# Reading an interface: a minibinder against an archaeal CBS domain protein

Our target is a CBS domain-containing protein from Archaea: MRLAGVVKVLPTLDLNSTIEDVAKIFTSRGGDAVVVLENQMPVGMLSAFEVLEKIVEGANLDLAVKDLMNHNILIIDGDTNQKDAAEILLDHKHWMAVVTEKGGYKGVVTAGFLVKALI

We start from this 88-residue minibinder: MSKKKKLKKKKKKLKELKKEMKLILKKADEVYKEDDNFPEYFFGNPGKYVPYDPDNKDKKYKEFQERKDKVFKEILEHHEEIREAEAQ

Backbone model:
């Protein structure tokens, strides 16, 4: 089965969105993580807990997400099958991958979901 | 209340809010250590917080998410209060 058929869609923001914008997403309805896009391409991520850590460390809510986001994201093509994707996640030691098709964001998959396809 | 007193009160509120944020991060670590299936969340992020899982119906996970949501609401309210005070 194609990876693109099993993604979960996380909210997105652009590079110039602020930490305040991200916090608004996390306030009960938007989930725990966002994908940061540049020209429809995923370029980073922020989880609710990464945002909390940054604020505790002194980050201003007016800062742009591009200055605080996690750049260490794994991107996998949506035409990849689930077993191959699971192997990629394990090889790169990522718990989540961002899925793209034709250069555009489609959603995310977790290592836990995909690793079960190997067993 | 003077501008100086208002700012001092807001700094004290921020310090208390940061204490709550640290408690949330500590609780995330505890949930992380208690999850027997944790190896599937190991990759790419340290074990300092509960990974996002919208399908997780576990009561501890849901309670943690509600607390996280409340803290973000308080963070936003505090930020707006600072912004209003600075505009005066």
């Amino acid at each position: 089965m194609r990876l693109a058929g099993v993604v979960k869609v996380l909210p997105t923001l652009d590079l110039n969105s602020t930490i305040e914008d991200v916090a608004k997403i996390f306030t009960s309805r938007g989930g725990d993580a966002v994908v940061v896009l540049e020209n429809q391409m995923p370029v980073g991520m922020l989880s609710a807990f990464e945002v909390l850590e940054k604020i505790v460390e002194g980050a201003n809510l007016d800062l742009a997400v591009k200055d605080l986001m996690n750049h260490n994201i794994l991107i996998i093509d949506g035409d990849t099958n689930q077993k191959d994707a699971a192997e990629i996640l394990l090889d790169h030691k990522h718990w989540m991958a961002v899925v793209t098709e034709k250069g555009g964001y489609k959603g995310v998959v977790t290592a836990g979901f995909l690793v079960k396809a190997l067993i | 209340m003077s501008k100086k007193k208002k700012l001092k009160k807001k700094k004290k509120k921020l310090k208390e809010l940061k204490k709550e944020m640290k408690l949330i991060l500590k609780k995330a670590d505890e949930v992380y250590k208690e999850d027997d299936n944790f190896p599937e969340y190991f990759f790419g992020n340290p074990g300092k917080y509960v990974p996002y899982d919208p399908d997780n119906k576990d009561k501890k996970y849901k309670e943690f998410q509600e607390r996280k949501d409340k803290v973000f609401k308080e963070i936003l309210e505090h930020h707006e209060e600072i912004r209003e005070a600075e505009a005066q």

The site centers on a hydrophobic helical surface of the target, formed by Phe49, Leu52, Ile55 and Val56. The binder lays two helices against it, the second extending past the target's Ala23 to the acidic Glu20 and Asp62. Between the helices, a long binder loop reaches the target's Trp95.

Every structure and binding effect here comes from computation, not measurement. Each variant adds binder mutations to the working design, the best so far, and is compared with it.

## 1. Positions 22, 69 and 72

We begin with arginine in place of Lys22, methionine in place of Asp69 and tyrosine in place of Phe72. Lys22 rests on the target's Val56, Asp69 grazes its Phe26 and Thr27, and Phe72 fills its pocket of Ala23, Phe26, Ala48, Val51 and Leu52.

This variant is predicted to be a weaker binder than the working design. No reliable pose emerges, so contacts cannot tell us why.

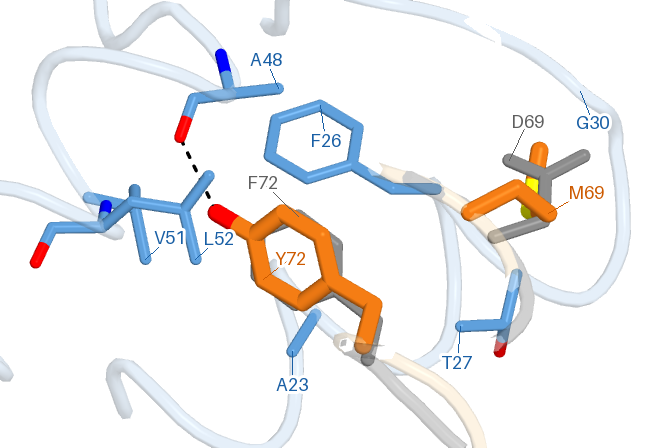
Tyrosine replaces Phe72 and methionine replaces Asp69 near target Phe26, Thr27 and Leu52, with old side chains gray, new ones orange and target residues blue. Throughout, dashed lines are the polar contacts of just the one model drawn; the discussion ignores those that don't recur across predictions.

## 2. Position 75

Next comes leucine in place of Ile75, which touches the target's Ile55 and Leu61 from the second helix.

Carrying this mutation, the binder is expected to attach more firmly, and we keep it. Leucine has the same partners, while binder Phe42 gains contact with target Trp95. Branching farther from the backbone, leucine may suit the helix better.

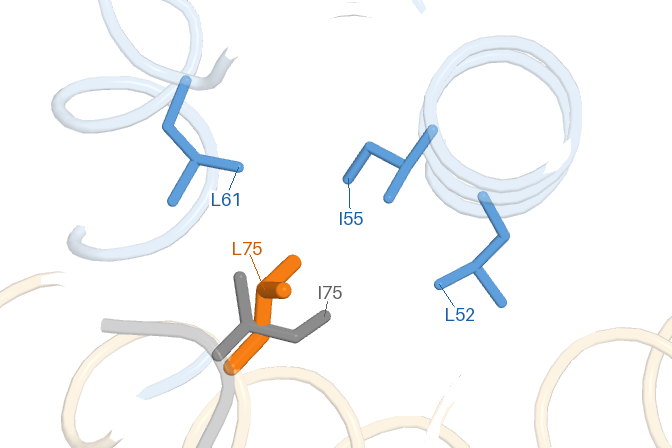
Leucine replaces Ile75 beside target Leu52, Ile55 and Leu61.

## 3. Positions 25 and 52

Now take threonine in place of Leu25 and phenylalanine in place of Tyr52. From the first helix, Leu25 covers target Phe49, Leu52 and Glu53. From the loop, Tyr52 meets target Leu10, Gly31, Asp32 and Trp95.

This variant is predicted to bind less strongly. Thr25 only brushes target Phe49, Phe52 retains just Leu10 and Asp32, and the first helix loses packing against target Ile55 and Val56. Threonine may be too small and polar here, though either mutation could contribute.

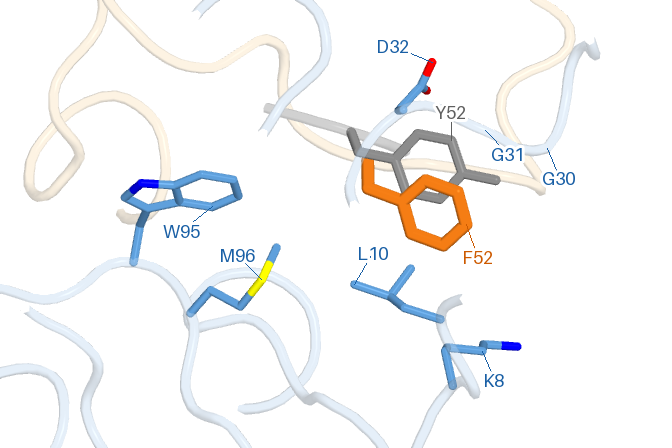
Phenylalanine replaces Tyr52 near target Leu10, Asp32 and Trp95.

## 4. Position 76

Consider methionine in place of Leu76, a second-helix residue lying against target Glu20, Ala23 and Lys24.

This variant is expected to show far weaker binding than the working design. Its placement is uncertain, but with only one mutation we can infer that leucine's compact, branched shape matters beyond simple hydrophobicity.

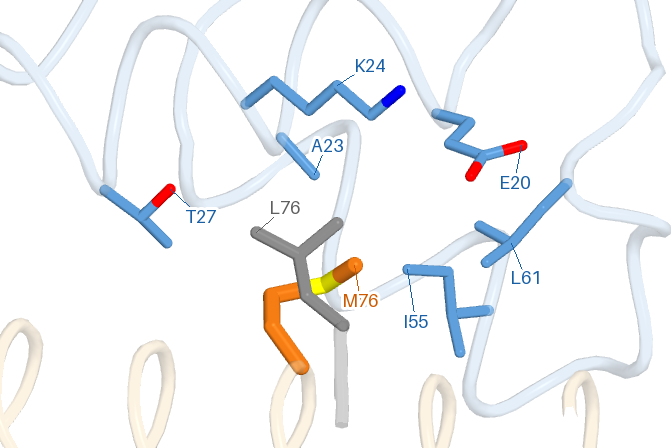
Methionine replaces Leu76 near target Glu20, Ala23 and Lys24.

## 5. Positions 52 and 72

Here we have lysine in place of Tyr52, the ring beside target Leu10 and Asp32, and methionine in place of the pocket-filling Phe72.

Predicted binding holds, and the working design stays. Lys52 touches only target Trp95, while Met72 reaches most of the old pocket and binder Tyr32 picks up target Phe49. A sizable nonpolar chain can apparently stand in for the pocket's ring.

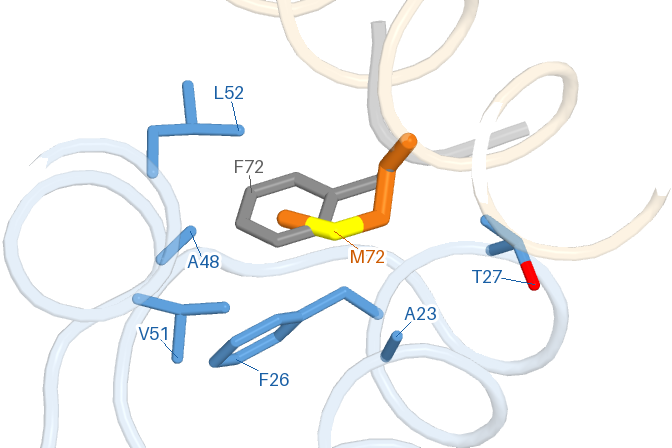
Methionine replaces Phe72 among target Ala23, Ala48, Val51 and Leu52.

## 6. Position 25

What about tyrosine in place of Leu25, over target Phe49, Leu52 and Glu53?

Under this mutation, the modelled interface becomes weaker. The binder shifts, Tyr25 keeps only Phe49 of those partners, and binder Met21 and Lys22 let go of target Val56. The ring is likely too bulky for leucine's seat.

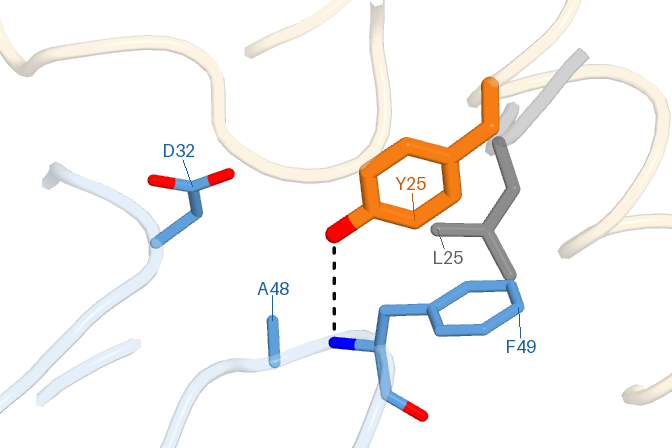
Tyrosine replaces Leu25 near target Ala48 and Phe49, with the old binder overlaid on the new pose.

## 7. Positions 45 and 72

This variant has arginine in place of Asn45, a loop residue without a steady partner, and alanine in place of Phe72 in the pocket.

It is computed to be a weaker binder than the working design. In a shifted pose, Arg45 forms a salt bridge with target Glu50, but Ala72 reaches only target Leu52. The new polar contact probably cannot repay a mostly empty pocket.

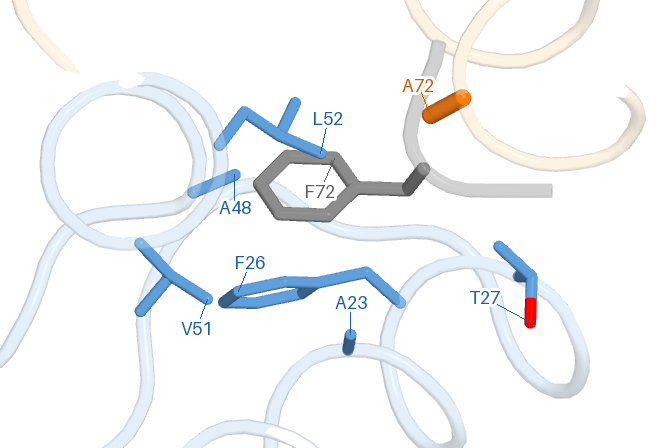
Alanine replaces Phe72 near target Ala23, Phe26 and Leu52.

## 8. Positions 22, 45 and 83

Now we have arginine in place of Lys22, glycine in place of Asn45 and lysine in place of Arg83. Lys22 touches target Val56, Asn45 has no regular contact, and Arg83 forms salt bridges with target Glu20 and Asp62.

Carrying these, the binder is predicted to attach more firmly, so all three go forward. Arg22 keeps Val56, Lys83 keeps only the Glu20 bridge, and Gly45 skims target Lys93 and His94. Glycine may ease the loop's turn, but the contacts do not explain the gain.

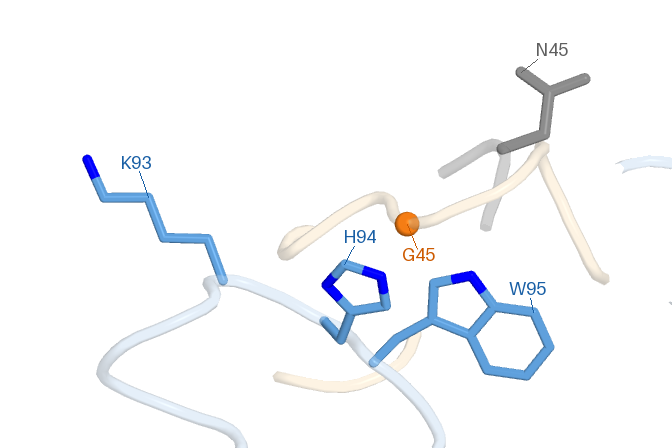
Glycine replaces Asn45 near target Lys93, His94 and Trp95, with the old binder overlaid on the new pose.

## 9. Positions 69 and 72

Take valine in place of Asp69, which grazes target Phe26 and Thr27, with tyrosine in place of Phe72 in the neighboring pocket.

This variant is predicted to bind about as strongly, and we set it aside. Val69 lies against target Thr27, Ser28 and Arg29. Tyr72 fills the pocket and hydrogen-bonds to the target backbone at Ala48 and Leu52. So tyrosine can apparently fit, and need not explain the first variant's result.

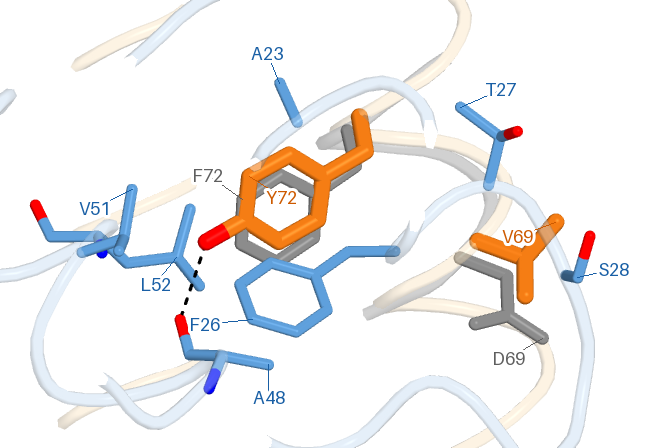
Tyrosine replaces Phe72 and valine replaces Asp69 near target Thr27, Ala48 and Leu52.

## 10. Positions 49, 72 and 83

Next are leucine in place of Tyr49, glutamine in place of Phe72 and leucine in place of Lys83. Tyr49 lies against target Asp32, Trp95 and Met96, Phe72 occupies the pocket, and Lys83 pairs with target Glu20.

This variant is expected to show much weaker binding than the working design. It finds no dependable pose. Burying a polar amide, shrinking a loop contact and removing a salt bridge could each be costly.

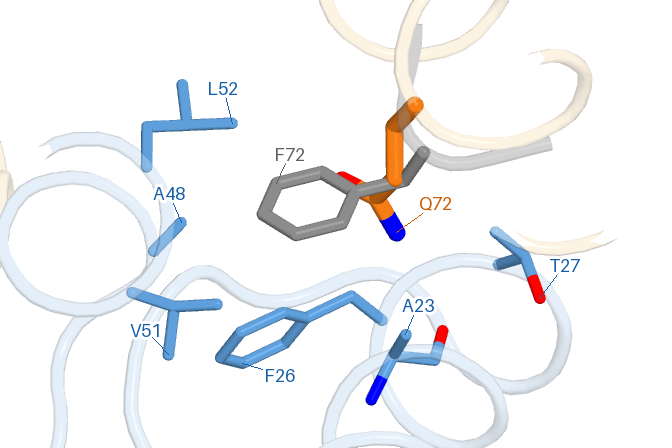
Glutamine replaces Phe72 near target Phe26, Val51 and Leu52, with the variant overlaid on the earlier pose.

## 11. Positions 18, 46 and 75

Consider glutamate in place of Lys18, alanine in place of Pro46 and lysine in place of Leu75. On the target, Lys18 touches Ile55 and Val56, Pro46 touches Asn70, and Leu75 touches Ile55 and Leu61.

Predicted binding worsens sharply, and the binder cannot be placed with confidence. A charge facing hydrophobic residues at position 75 is a plausible cause, though reversing a charge at 18 or loosening the loop may contribute.

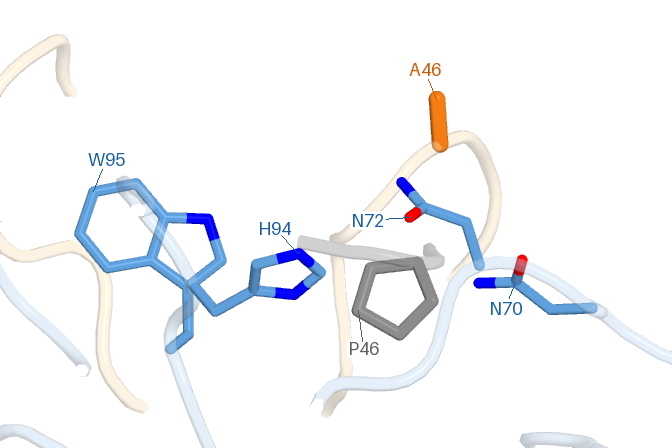
Alanine replaces Pro46 near target Asn70 and Trp95.

## 12. Position 57

Here is leucine in place of Lys57, a loop residue with no lasting target contact.

Under this mutation, the modelled interface becomes neither stronger nor weaker, so lysine stays. The pose shifts and binder Lys68 gains contacts with target Gly31 and Ala48. Leu57 still finds no partner, which may be why it matters little.

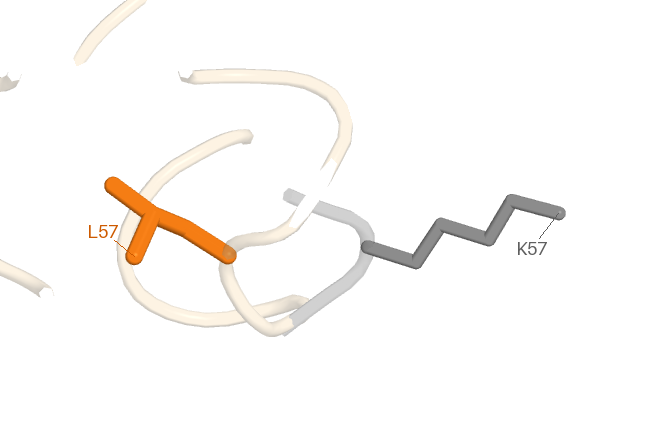
Leucine replaces Lys57 with no target residue nearby, the old binder overlaid on the new pose.

## 13. Positions 44 and 52

Now take aspartate in place of Gly44, which skims target Lys93, His94 and Trp95, and glutamine in place of Tyr52, which currently meets target Lys8 and Gly30 through Asp32.

Predicted binding is essentially no different from the working design's, and neither mutation is kept. Asp44 makes backbone hydrogen bonds with target Lys93 and Trp95, and Gln52 bonds along target Thr110 through Phe113. Extra hydrogen bonds may merely repay displaced water and the packing lost elsewhere.

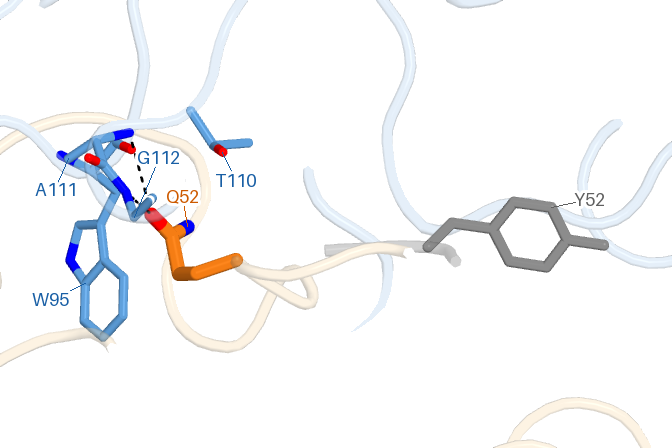
Glutamine replaces Tyr52 near target Trp95 and Thr110, with the old binder overlaid on the new pose.

## 14. Positions 47 and 64

This variant has serine in place of Gly47, which brushes target Glu50, Asn70 and Trp95, and isoleucine in place of Phe64, a second-helix residue now without a steady partner.

Carrying both, the binder is expected to attach more firmly, and we adopt them. Ser47 hydrogen-bonds to target Glu50, while Ile64 and binder Lys68 settle against target Phe49. Either the polar bond or better burial of that ring could be responsible.

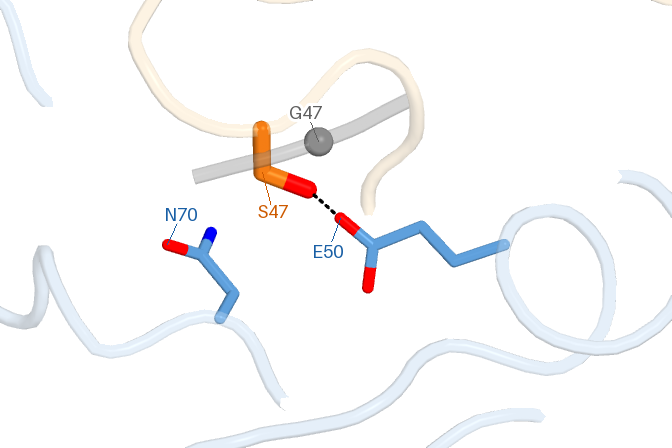
Serine replaces Gly47 near target Glu50 and Asn70.

## 15. Positions 21 and 41

Consider arginine in place of Met21, which covers target Leu52, Ile55 and Val56, and phenylalanine in place of Tyr41, which grazes the target's Trp95 loop.

This variant is predicted to bind far less strongly. Arg21 leaves the patch and only brushes target Ala59, neighboring first-helix contacts fall away, and Phe41 has no steady partner. The likely trouble is a charge on a hydrophobic face, though the arginine is not tested alone.

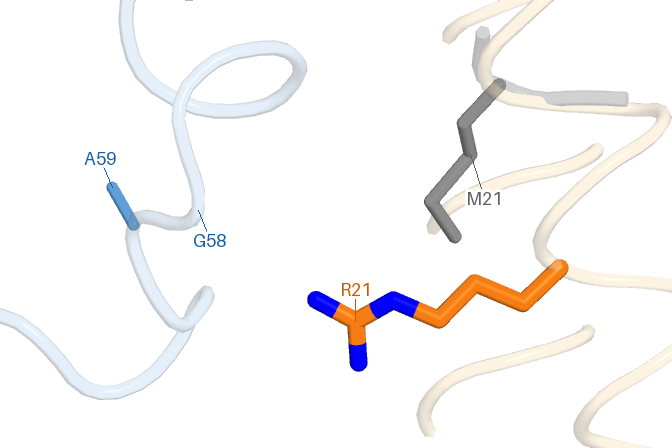
Arginine replaces Met21 near target Gly58 and Ala59, with the old binder overlaid on the new pose.

## 16. Positions 25 and 83

Next come phenylalanine in place of Leu25, over target Phe49, Leu52 and Glu53, and glutamine in place of Lys83, the partner of target Glu20.

This variant is expected to show far weaker binding than the working design. Phe25 keeps leucine's partners, but the binder shifts, and Gln83 merely skims target Asp62. Crowding and the lost salt bridge may act together.

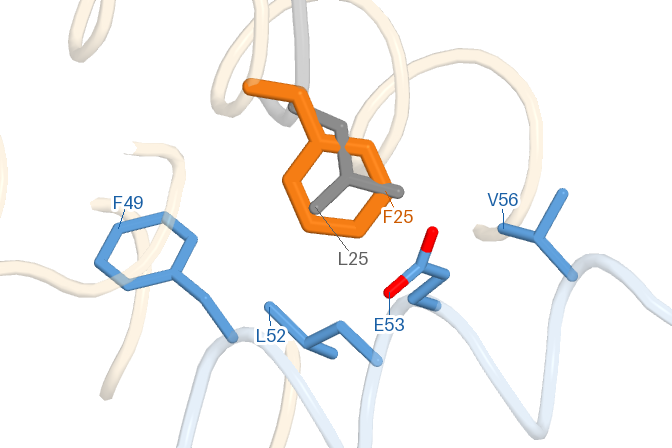
Phenylalanine replaces Leu25 beside target Phe49, Leu52 and Glu53.

## 17. Positions 42 and 43

In the loop, take lysine in place of Phe42, which leans on target Trp95, and alanine in place of Phe43, which now has no consistent contact.

Predicted binding improves, and both mutations join the working design. Lys42 has no steady partner, but Ala43 meets Trp95, and binder Glu40 now touches that ring and hydrogen-bonds to target Thr110. Shedding bulk may let the loop settle closer.

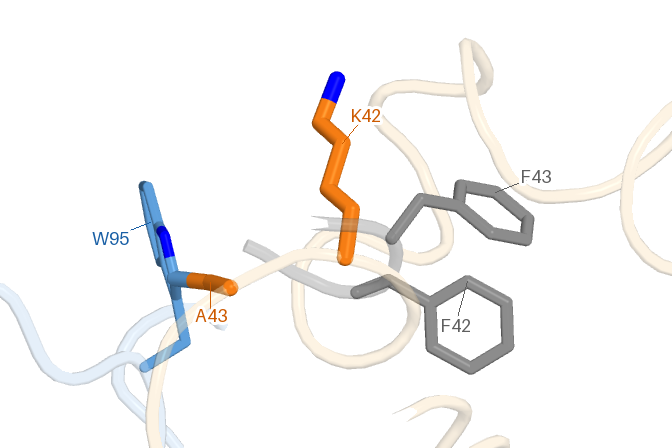
Lysine replaces Phe42 and alanine replaces Phe43 near target Trp95, with the old binder overlaid on the new pose.

## 18. Positions 44 and 69

Here we have threonine in place of Gly44, which skims the target's Trp95 loop, and histidine in place of Asp69, currently without a regular partner.

Under these mutations, the modelled interface becomes weaker. His69 hydrogen-bonds to the backbone of target Thr27, but Thr44 makes no steady contact. Binder Glu40 loses its bond to target Thr110, and binder Lys48 its salt bridge with target Glu53. Branched threonine may distort the loop, though we cannot separate the two mutations.

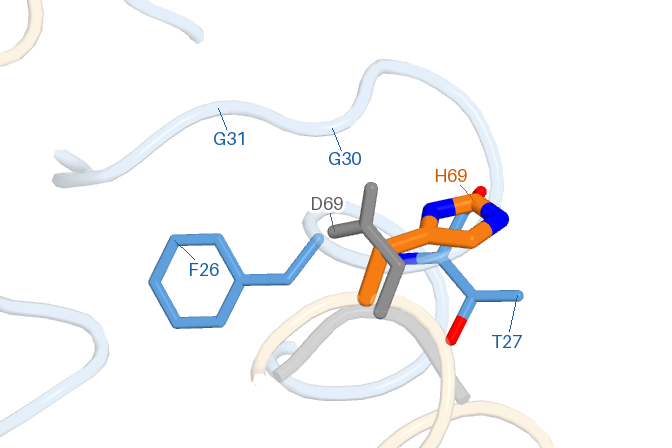
Histidine replaces Asp69 near target Phe26 and Thr27.

## What this target wants

The best design overall is variant 17, predicted to bind far more strongly than the start, with a confidently modelled interface. It carries Arg22, Lys42, Ala43, Gly45, Ser47, Ile64, Leu75 and Lys83.

Here is its sequence: MSKKKKLKKKKKKLKELKKEMRLILKKADEVYKEDDNFPEYKAGGPSKYVPYDPDNKDKKYKEIQERKDKVFKELLEHHEEIKEAEAQ

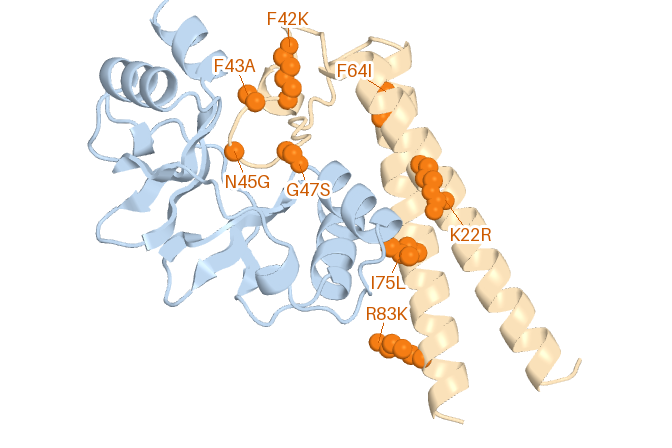
The whole final complex shows the target in pale blue and the binder in pale orange, with side chains that differ from the start as orange spheres.

The predictions favor a closely fitted hydrophobic face. On the first helix, that means methionine at 21 over target Leu52, Ile55 and Val56, and leucine at 25 against target Phe49. On the second, it means isoleucine at 64 beside that same ring, a large, mostly nonpolar residue in the pocket at 72, and leucines at 75 and 76, against target Leu61 and Ala23 respectively.

Around this core, they favor a positive charge at 83 facing target Glu20, and small loop residues at 43, 45 and 47. In the final model, that loop brings Glu40 to target Thr110 and Lys48 to target Glu53.

They disfavor charge at 21 or 75, threonine or aromatic rings at 25, alanine or glutamine at 72, methionine at 76, and a neutral residue at 83. The preferences for leucine at 25, 75 and 76 have support from single mutations, while the others are inferred from combinations. Throughout, the predictions favor keeping the core's fit over simply adding polar contacts.